Designing a minibinder against an LprI family protein

The target is a lysozyme inhibitor LprI family protein from an unclassified Xanthobacter, or possibly one domain of it.

Target sequence: MRARALIVSIALTILPAKAGELSHSYQFTDQSLQYGRCLDDAQSMSDIRRCMGQEVKHQDARLTMAYHDAMARLSPEGRHHLQEAERAWIKWRDDECRPTPGTGSAGATDSLLCQIKQIMRRAAELEHD

Starting binder: MRLIIQYPDGRKIELPDAAALRADSPEGVEVEPGTRVFVEEDDDDDDPELLRFLKEILKKLLR

Folding the sequences together gives this model.
Amino acid sequence: MRARALIVSIALTILPAKAGELSHSYQFTDQSLQYGRCLDDAQSMSDIRRCMGQEVKHQDARLTMAYHDAMARLSPEGRHHLQEAERAWIKWRDDECRPTPGTGSAGATDSLLCQIKQIMRRAAELEHD
Amino acid sequence: MRLIIQYPDGRKIELPDAAALRADSPEGVEVEPGTRVFVEEDDDDDDPELLRFLKEILKKLLR
Repeated sequence: MRARALIVSIALTILPAKAGELSHSYQFTDQSLQYGRCLDDAQSMSDIRRCMGQEVKHQDARLTMAYHDAMARLSPEGRHHLQEAERAWIKWRDDECRPTPGTGSAGATDSLLCQIKQIMRRAAELEHD
Repeated sequence: MRLIIQYPDGRKIELPDAAALRADSPEGVEVEPGTRVFVEEDDDDDDPELLRFLKEILKKLLR
């Protein structure tokens, strides 16, 4: 039952070579592919803001799933702590990403980008807990 | 339309500015963590080159 390491190494060598190319593509999935395509097709600031709003919704759904998955793995005490942490995080995110007063539509893009970034980071944190 | 890129140290770049576009592409404007982008819209048509520039910045700022 001793398979030679060479046989396993040959298969792993082939996979790592292909995985090296896949490794270059892994970082592209932090934002959704739909966001990139939406921006590519956009022809106006209204289109761009729509793309950003859709990505907020997408990343929020991701965060919700990550939260529920983390909750399912925790003890009752751990669930209580995570719930309180997430409440505090939501309040912090709302304050951090609030549009700058007096900037009108110029602040909307800044706020949307802030929301996408913070939600993505939080979802990733909960996914890797 | 006008883009305002604000770096974390407080520096600002306003586009369109011919000097800021000398880098020839959106990849010539460096962005770093904490960079913010504001878009001042006006009654004029959106500049296709500035829209392309903004799209690339928006993708970079989510890394």

Computation, not experiment, underlies every structure and every effect on binding described here.

1. The first candidate carries V39A in the binder's third strand and L54I in its second helix. From what the model says, the pair likely diminishes binding. V39 rests against target M45 and T109, and L54 against target M45 and I48. Both replacements keep M45 but give up their other partner. The lost packing seems to outweigh a new backbone hydrogen bond from A39 to target A106, and the starting design remains the current lead.

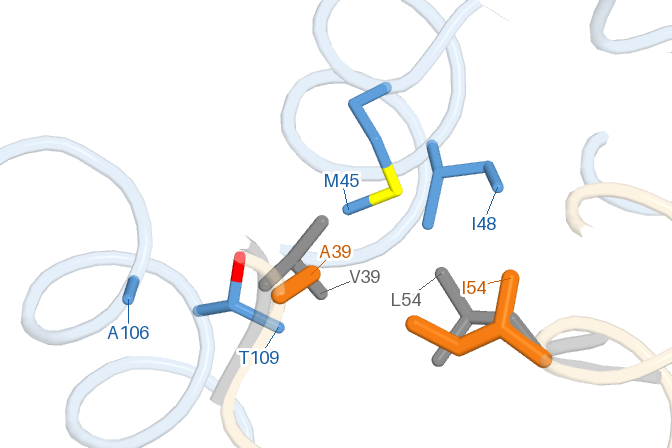
V39A and L54I are shown with old side chains in gray, new ones in orange, and target M45, I48, A106 and T109 in blue. Throughout, dashed lines are the polar contacts of just the one model drawn; the text counts only contacts that most of the models share.

2. Owing to M1F and L58Q, the complex is predicted to weaken greatly. In the current lead, the terminal M1 lies against target M45, and L58, on the second helix, meets target M52 and L113. The candidate cannot be placed reliably. A polar amide probably suits that hydrophobic patch poorly, though the bulkier F1 may contribute.

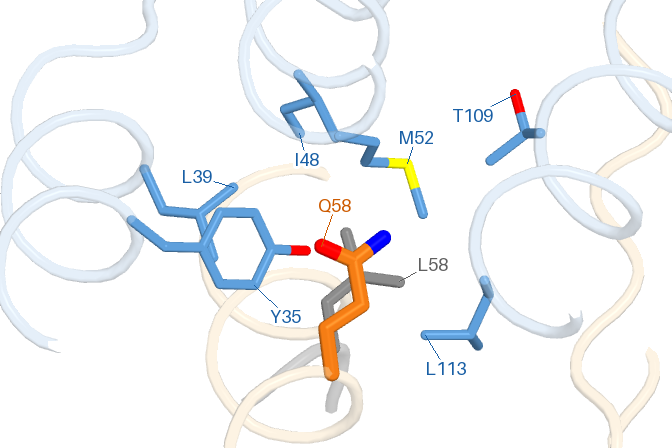
L58Q is shown among target residues including I48, M52 and L113.

3. For the R36Q and E41Q candidate, predicted affinity falls relative to the current lead. R36, on the third strand, forms a salt bridge with target D110 and a hydrogen bond to T100. E41, in the following loop, pairs with target R49 and leans on M45. The neutral glutamines keep none of this, suggesting that one or both charge pairs matter.

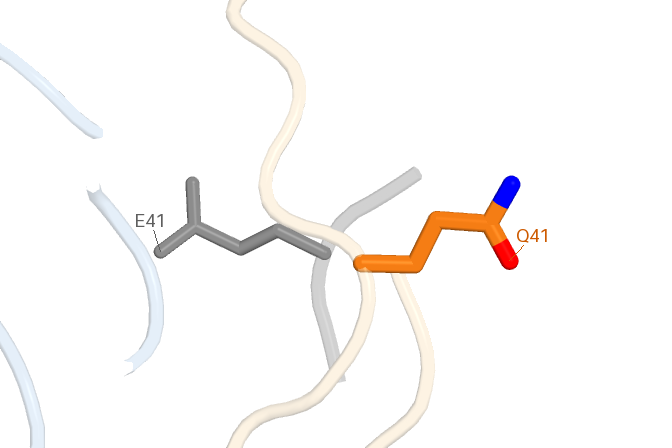
E41Q is shown with the old binder overlaid on the new pose and no target residue near enough to draw.

4. V37T and L62Y leave the binder's modelled hold on the target much looser. Binder position 37 only grazes the target either way. L62, however, nestles among target Y35, L113, I116, K117 and M120, whereas tyrosine merely brushes target Q27, F28 and K117. The larger, more polar ring apparently does not fit this mostly hydrophobic pocket.

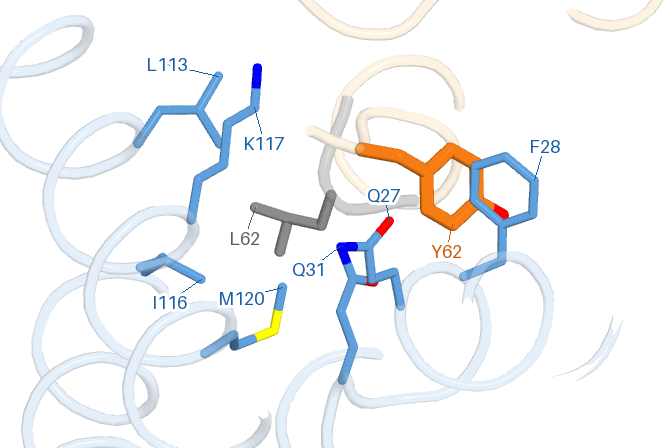
L62Y appears with target Q27, F28, L113, I116, K117 and M120.

5. Incorporating V37Y and L51H is expected to reduce affinity sharply. Beforehand, L51 in the second helix sits against target S44 and M45, and binder V37 skims target T109, D110 and L113. Afterward, no dependable bound arrangement emerges. Crowding by tyrosine and poorer packing by the more polar histidine are both plausible causes.

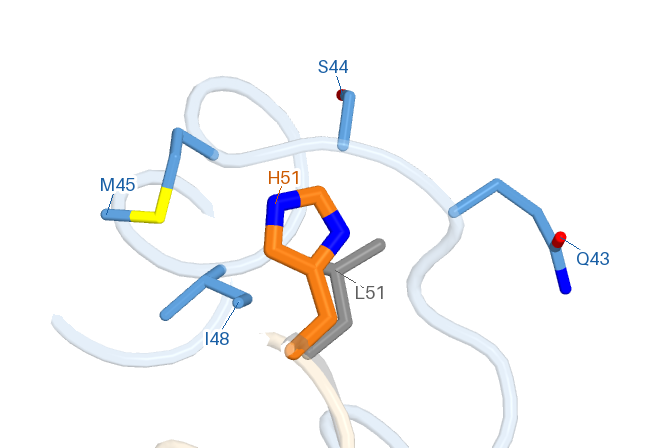
L51H is shown beside target Q43, S44, M45 and I48.

6. The pair of loop substitutions D24T and D46E is likely an improvement. Binder position 24 has no lasting target contact in either form. E46 keeps the aspartate's hydrogen bond to the backbone of target M45 and adds packing against S44 and M45, plausibly through its extra methylene. Binder F38 also gains contact with target G107. Neither substitution is tested alone, and both carry forward in the new current lead.

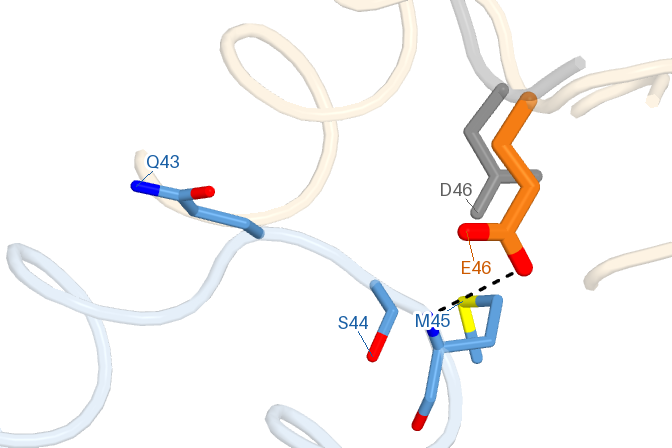
D46E is shown beside target Q43, S44 and M45.

7. From what the model says, L3I with E40D likely has little effect on binding. Position 3, in the binder's first strand, makes no sustained target contact, and binder position 40 just grazes target A106 with either acid. Binder V37 gains a backbone hydrogen bond with target D110 while binder L58 loses target L39, changes that may offset each other. The current lead stays.

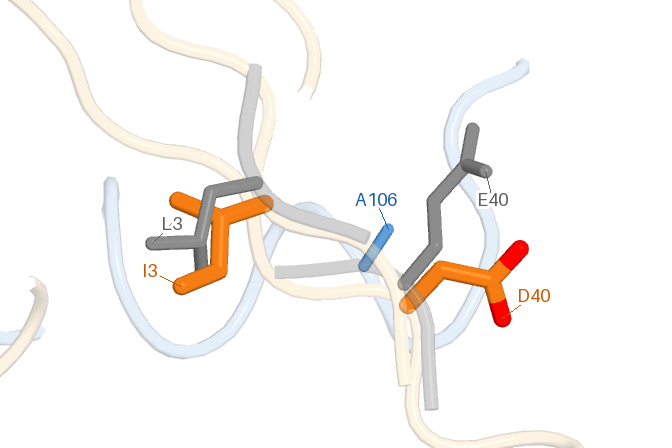
E40D and L3I are shown with target A106.

8. Owing to A18E and L61D, the modelled complex weakens markedly. Position 18, in the binder's first helix, stays off the interface. L61 lies against target L113, but aspartate only brushes target T29. The binder shifts, and its R36 loses the hydrogen bond to target T100. A charge in place of a hydrophobic contact is the likelier cause.

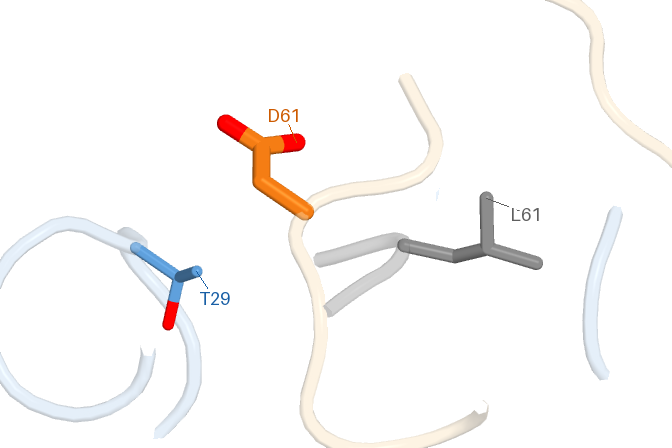
L61D appears with target T29, the old binder overlaid on the new pose.

9. For the L51R and L58E candidate, computed affinity falls far below that of the current lead. There, L51 contacts target S44 and M45, and L58 contacts target L39, M52 and L113. The candidate has no trustworthy placement, presumably because burying charges against this largely nonpolar surface means stripping away their water for little return.

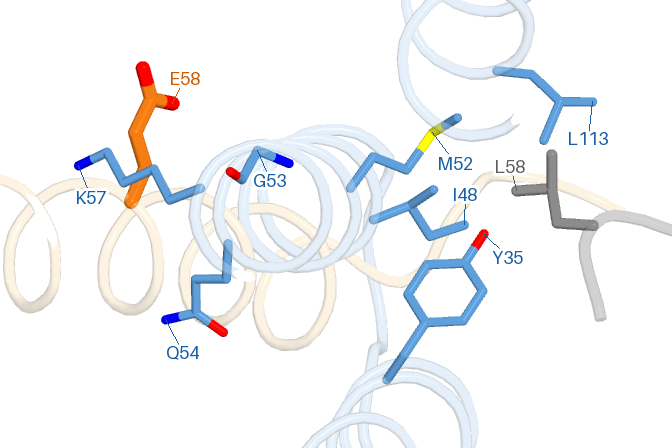
L58E is overlaid on the earlier pose, with target residues including Y35, I48, M52 and L113.

10. V37P and F38D leave the predicted hold on the target far looser. In the current lead, V37 lightly touches target T109 and D110, and F38 covers target A106, G107 and D110. The new contacts cannot be assigned with confidence. Proline may distort the strand, while aspartate removes the ring and would bring negative charge near target D110.

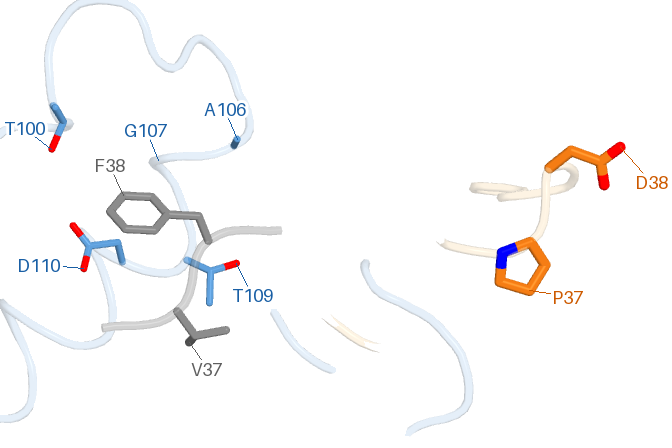
F38D and V37P are overlaid on the earlier pose, with target T100, A106, G107, T109 and D110.

11. Incorporating L58M and L61N is predicted to reduce affinity. Methionine keeps target M52 and L113 but loses L39, and asparagine trades packing against target L113 for glancing contact with L113 and K117. The loss is milder than in candidates with glutamine or glutamate at binder position 58. That fits a preference for hydrophobic side chains there, although the accompanying substitutions differ.

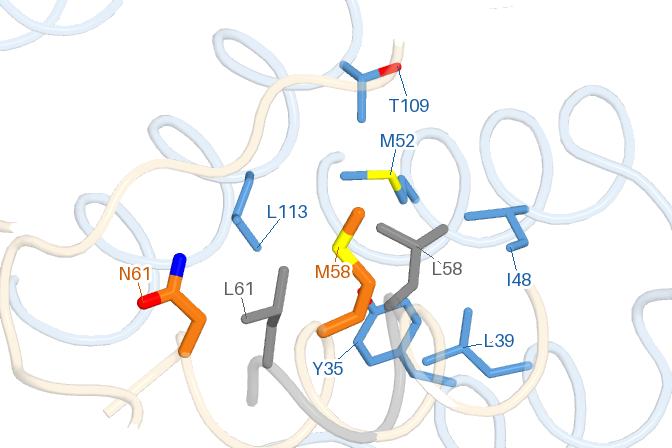
L58M and L61N appear with target residues including L39, M52 and L113.

12. Combining K55E and L58Q is likely a major setback. K55, on the second helix, donates hydrogen bonds to the backbone of target L39, D40 and A42, where a helix gives way to a loop. Glutamate cannot do this, and glutamine again removes the leucine facing target L39, M52 and L113. Either could explain why the model finds no convincing bound position.

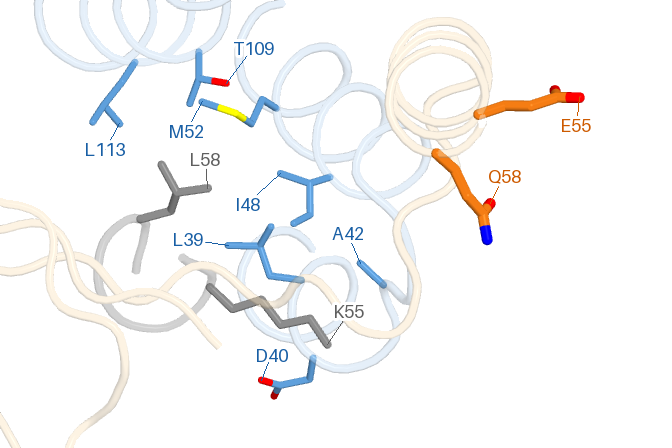
L58Q and K55E are overlaid on the earlier pose, with target residues including L39, D40, A42, M52 and L113.

13. From what the model says, E41R with L61Y likely diminishes binding. The charge reversal removes position 41's salt bridge to target R49 and its contact with M45, though binder D42 takes over both. Y61 keeps target L113 and adds K117, which binder L62 loses. With so many contacts simply exchanged, the cause is unclear, but arginine near target R49 may be unfavorable.

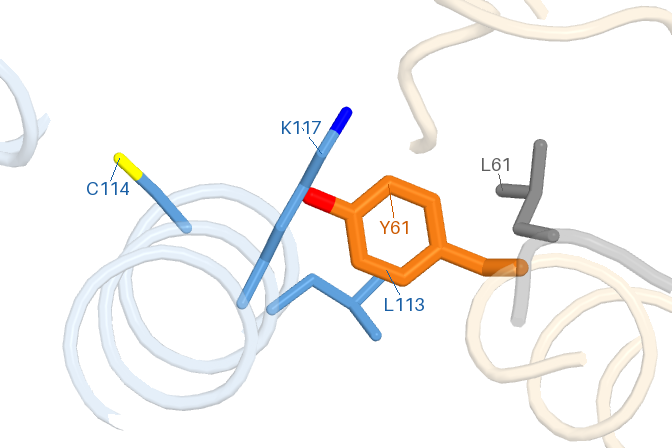
L61Y appears with target L113, C114 and K117, the old binder overlaid on the new pose.

14. Owing to V39Q and E46N, the complex is expected to weaken substantially. Q39 retains target M45 but loses T109 and the backbone hydrogen bond with A106. N46 keeps target S44 but neither packs against nor hydrogen bonds to M45. Binder R36 and F38 lose contacts too, suggesting that the whole third strand sits less snugly.

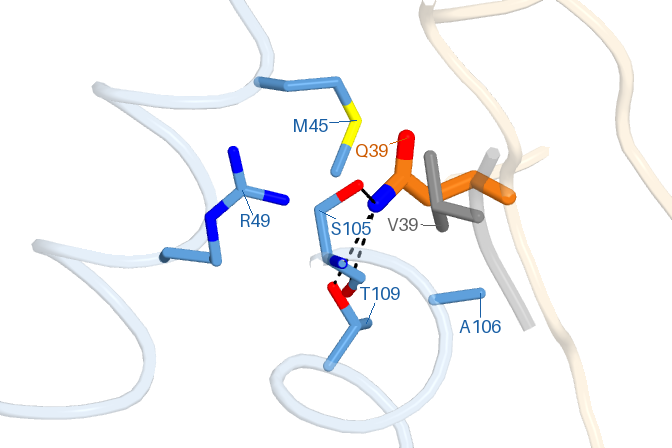
V39Q is shown with target M45, R49, S105, A106 and T109.

15. For the F38S and E41Q candidate, predicted affinity drops steeply from the current lead. Where phenylalanine spans target A106, G107 and D110, serine scarcely reaches D110. Q41 still touches target M45 but forfeits the salt bridge with R49. Binder R36 and V39 also lose hydrogen bonds to the target, so the ring may help seat its strand.

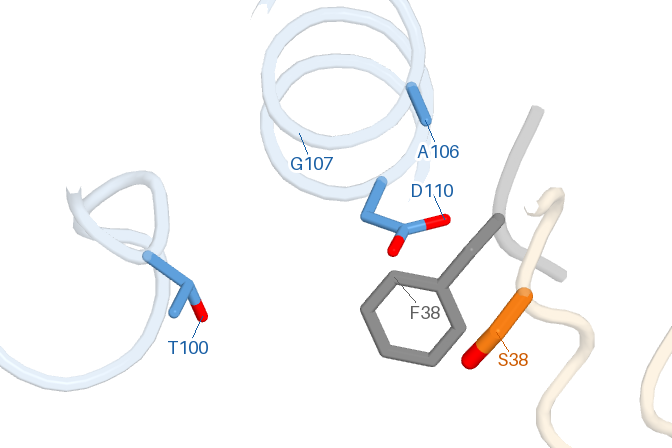
F38S is shown with target T100, A106, G107 and D110.

16. L3I and E30P leave the binder's computed hold on the target tighter. Neither position contacts the target steadily, before or after, so the effect appears indirect, perhaps through proline stiffening its loop. As in candidate 7, which shares L3I, binder V37 gains a backbone hydrogen bond with target D110 and binder L58 loses target L39. Binder L51 also moves from target M45 to Q43 and I48. Both substitutions join the current lead.

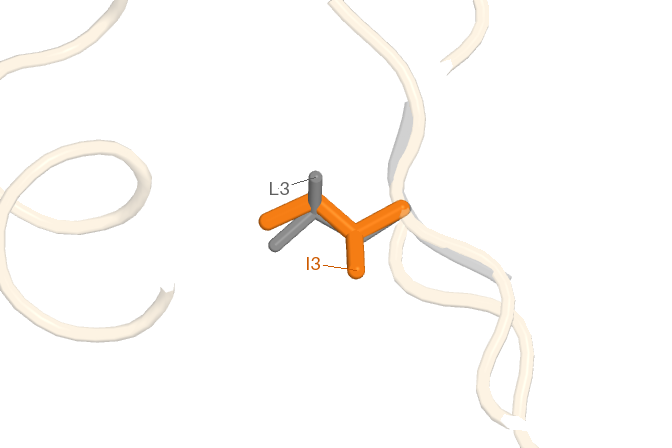
L3I is shown with no target residue near enough to draw.

17. Incorporating A18G and E40D is expected to reduce affinity. Binder position 18 remains off the interface, and binder position 40 still only grazes target A106, so their contacts do not explain the result. Binder L51 returns from target Q43 and I48 to M45. Glycine may destabilize the first helix, or aspartate may suit the strand less well.

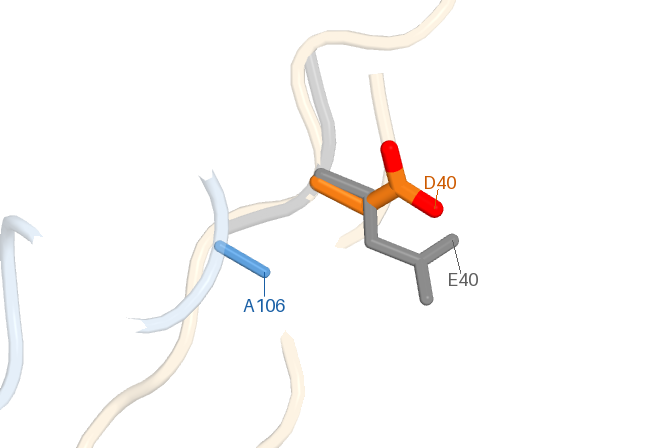
E40D is shown with target A106.

18. F38Y together with K55F is likely a large setback. In the current lead, F38 fits against target T103, A106, G107 and D110, and K55 hydrogen bonds to the backbone of target L39, D40 and A42. The candidate yields no reliable complex. A phenylalanine side chain cannot supply those bonds, and tyrosine's hydroxyl may crowd its site, but the effects cannot be separated.

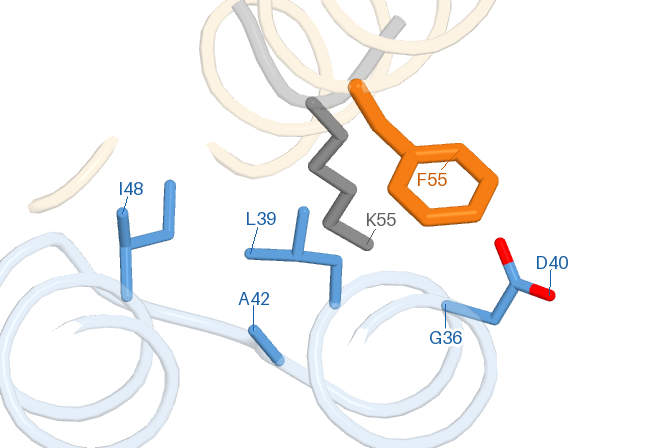
K55F is overlaid on the earlier pose, with target G36, L39, D40, A42 and I48.

The best design overall is candidate 16, carrying L3I, D24T, E30P and D46E. It is predicted to bind better than the start, and its interface is modelled with confidence.

Final binder: MRIIIQYPDGRKIELPDAAALRATSPEGVPVEPGTRVFVEEDDDDEDPELLRFLKEILKKLLR

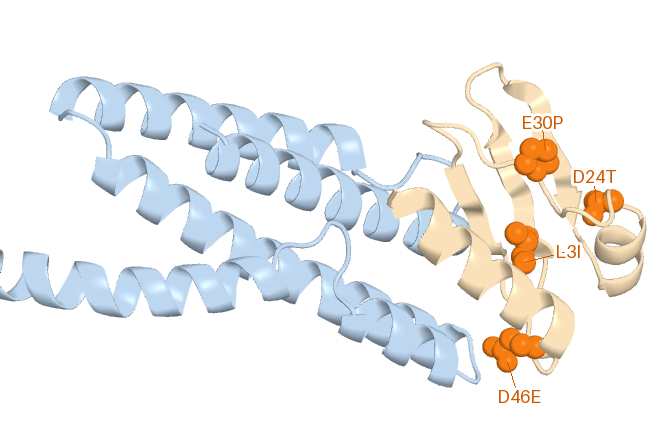
The final complex shows the target in pale blue and the binder in pale orange, with side chains that differ from the start as orange spheres.

What does this target want? The predictions favor a binder that presents both a helix and a strand, although paired substitutions make each position's preference an inference. On the binder's helix, they favor leucines at 51, 54, 58, 61 and 62, facing a largely hydrophobic target surface that includes I48, M52, L113 and I116. Alongside them, they favor lysine at 55 to donate hydrogen bonds to the target backbone.

On the binder's strand, they favor phenylalanine at 38 over target A106 and G107, and valine at 39 against target M45 and T109, with backbone hydrogen bonds from binder positions 37 and 39. Complementary charges flank these residues, binder R36 meeting target D110 and binder E41 meeting target R49. Glutamate at binder position 46 has the reach to cover target S44 and M45, and I3, T24 and P30 may help from outside the interface.

The predictions argue against polar or charged replacements for the binder's interface leucines, tyrosine at 62, a small polar residue at 38, alanine or glutamine at 39, and giving up K55 or the charges at 36 and 41.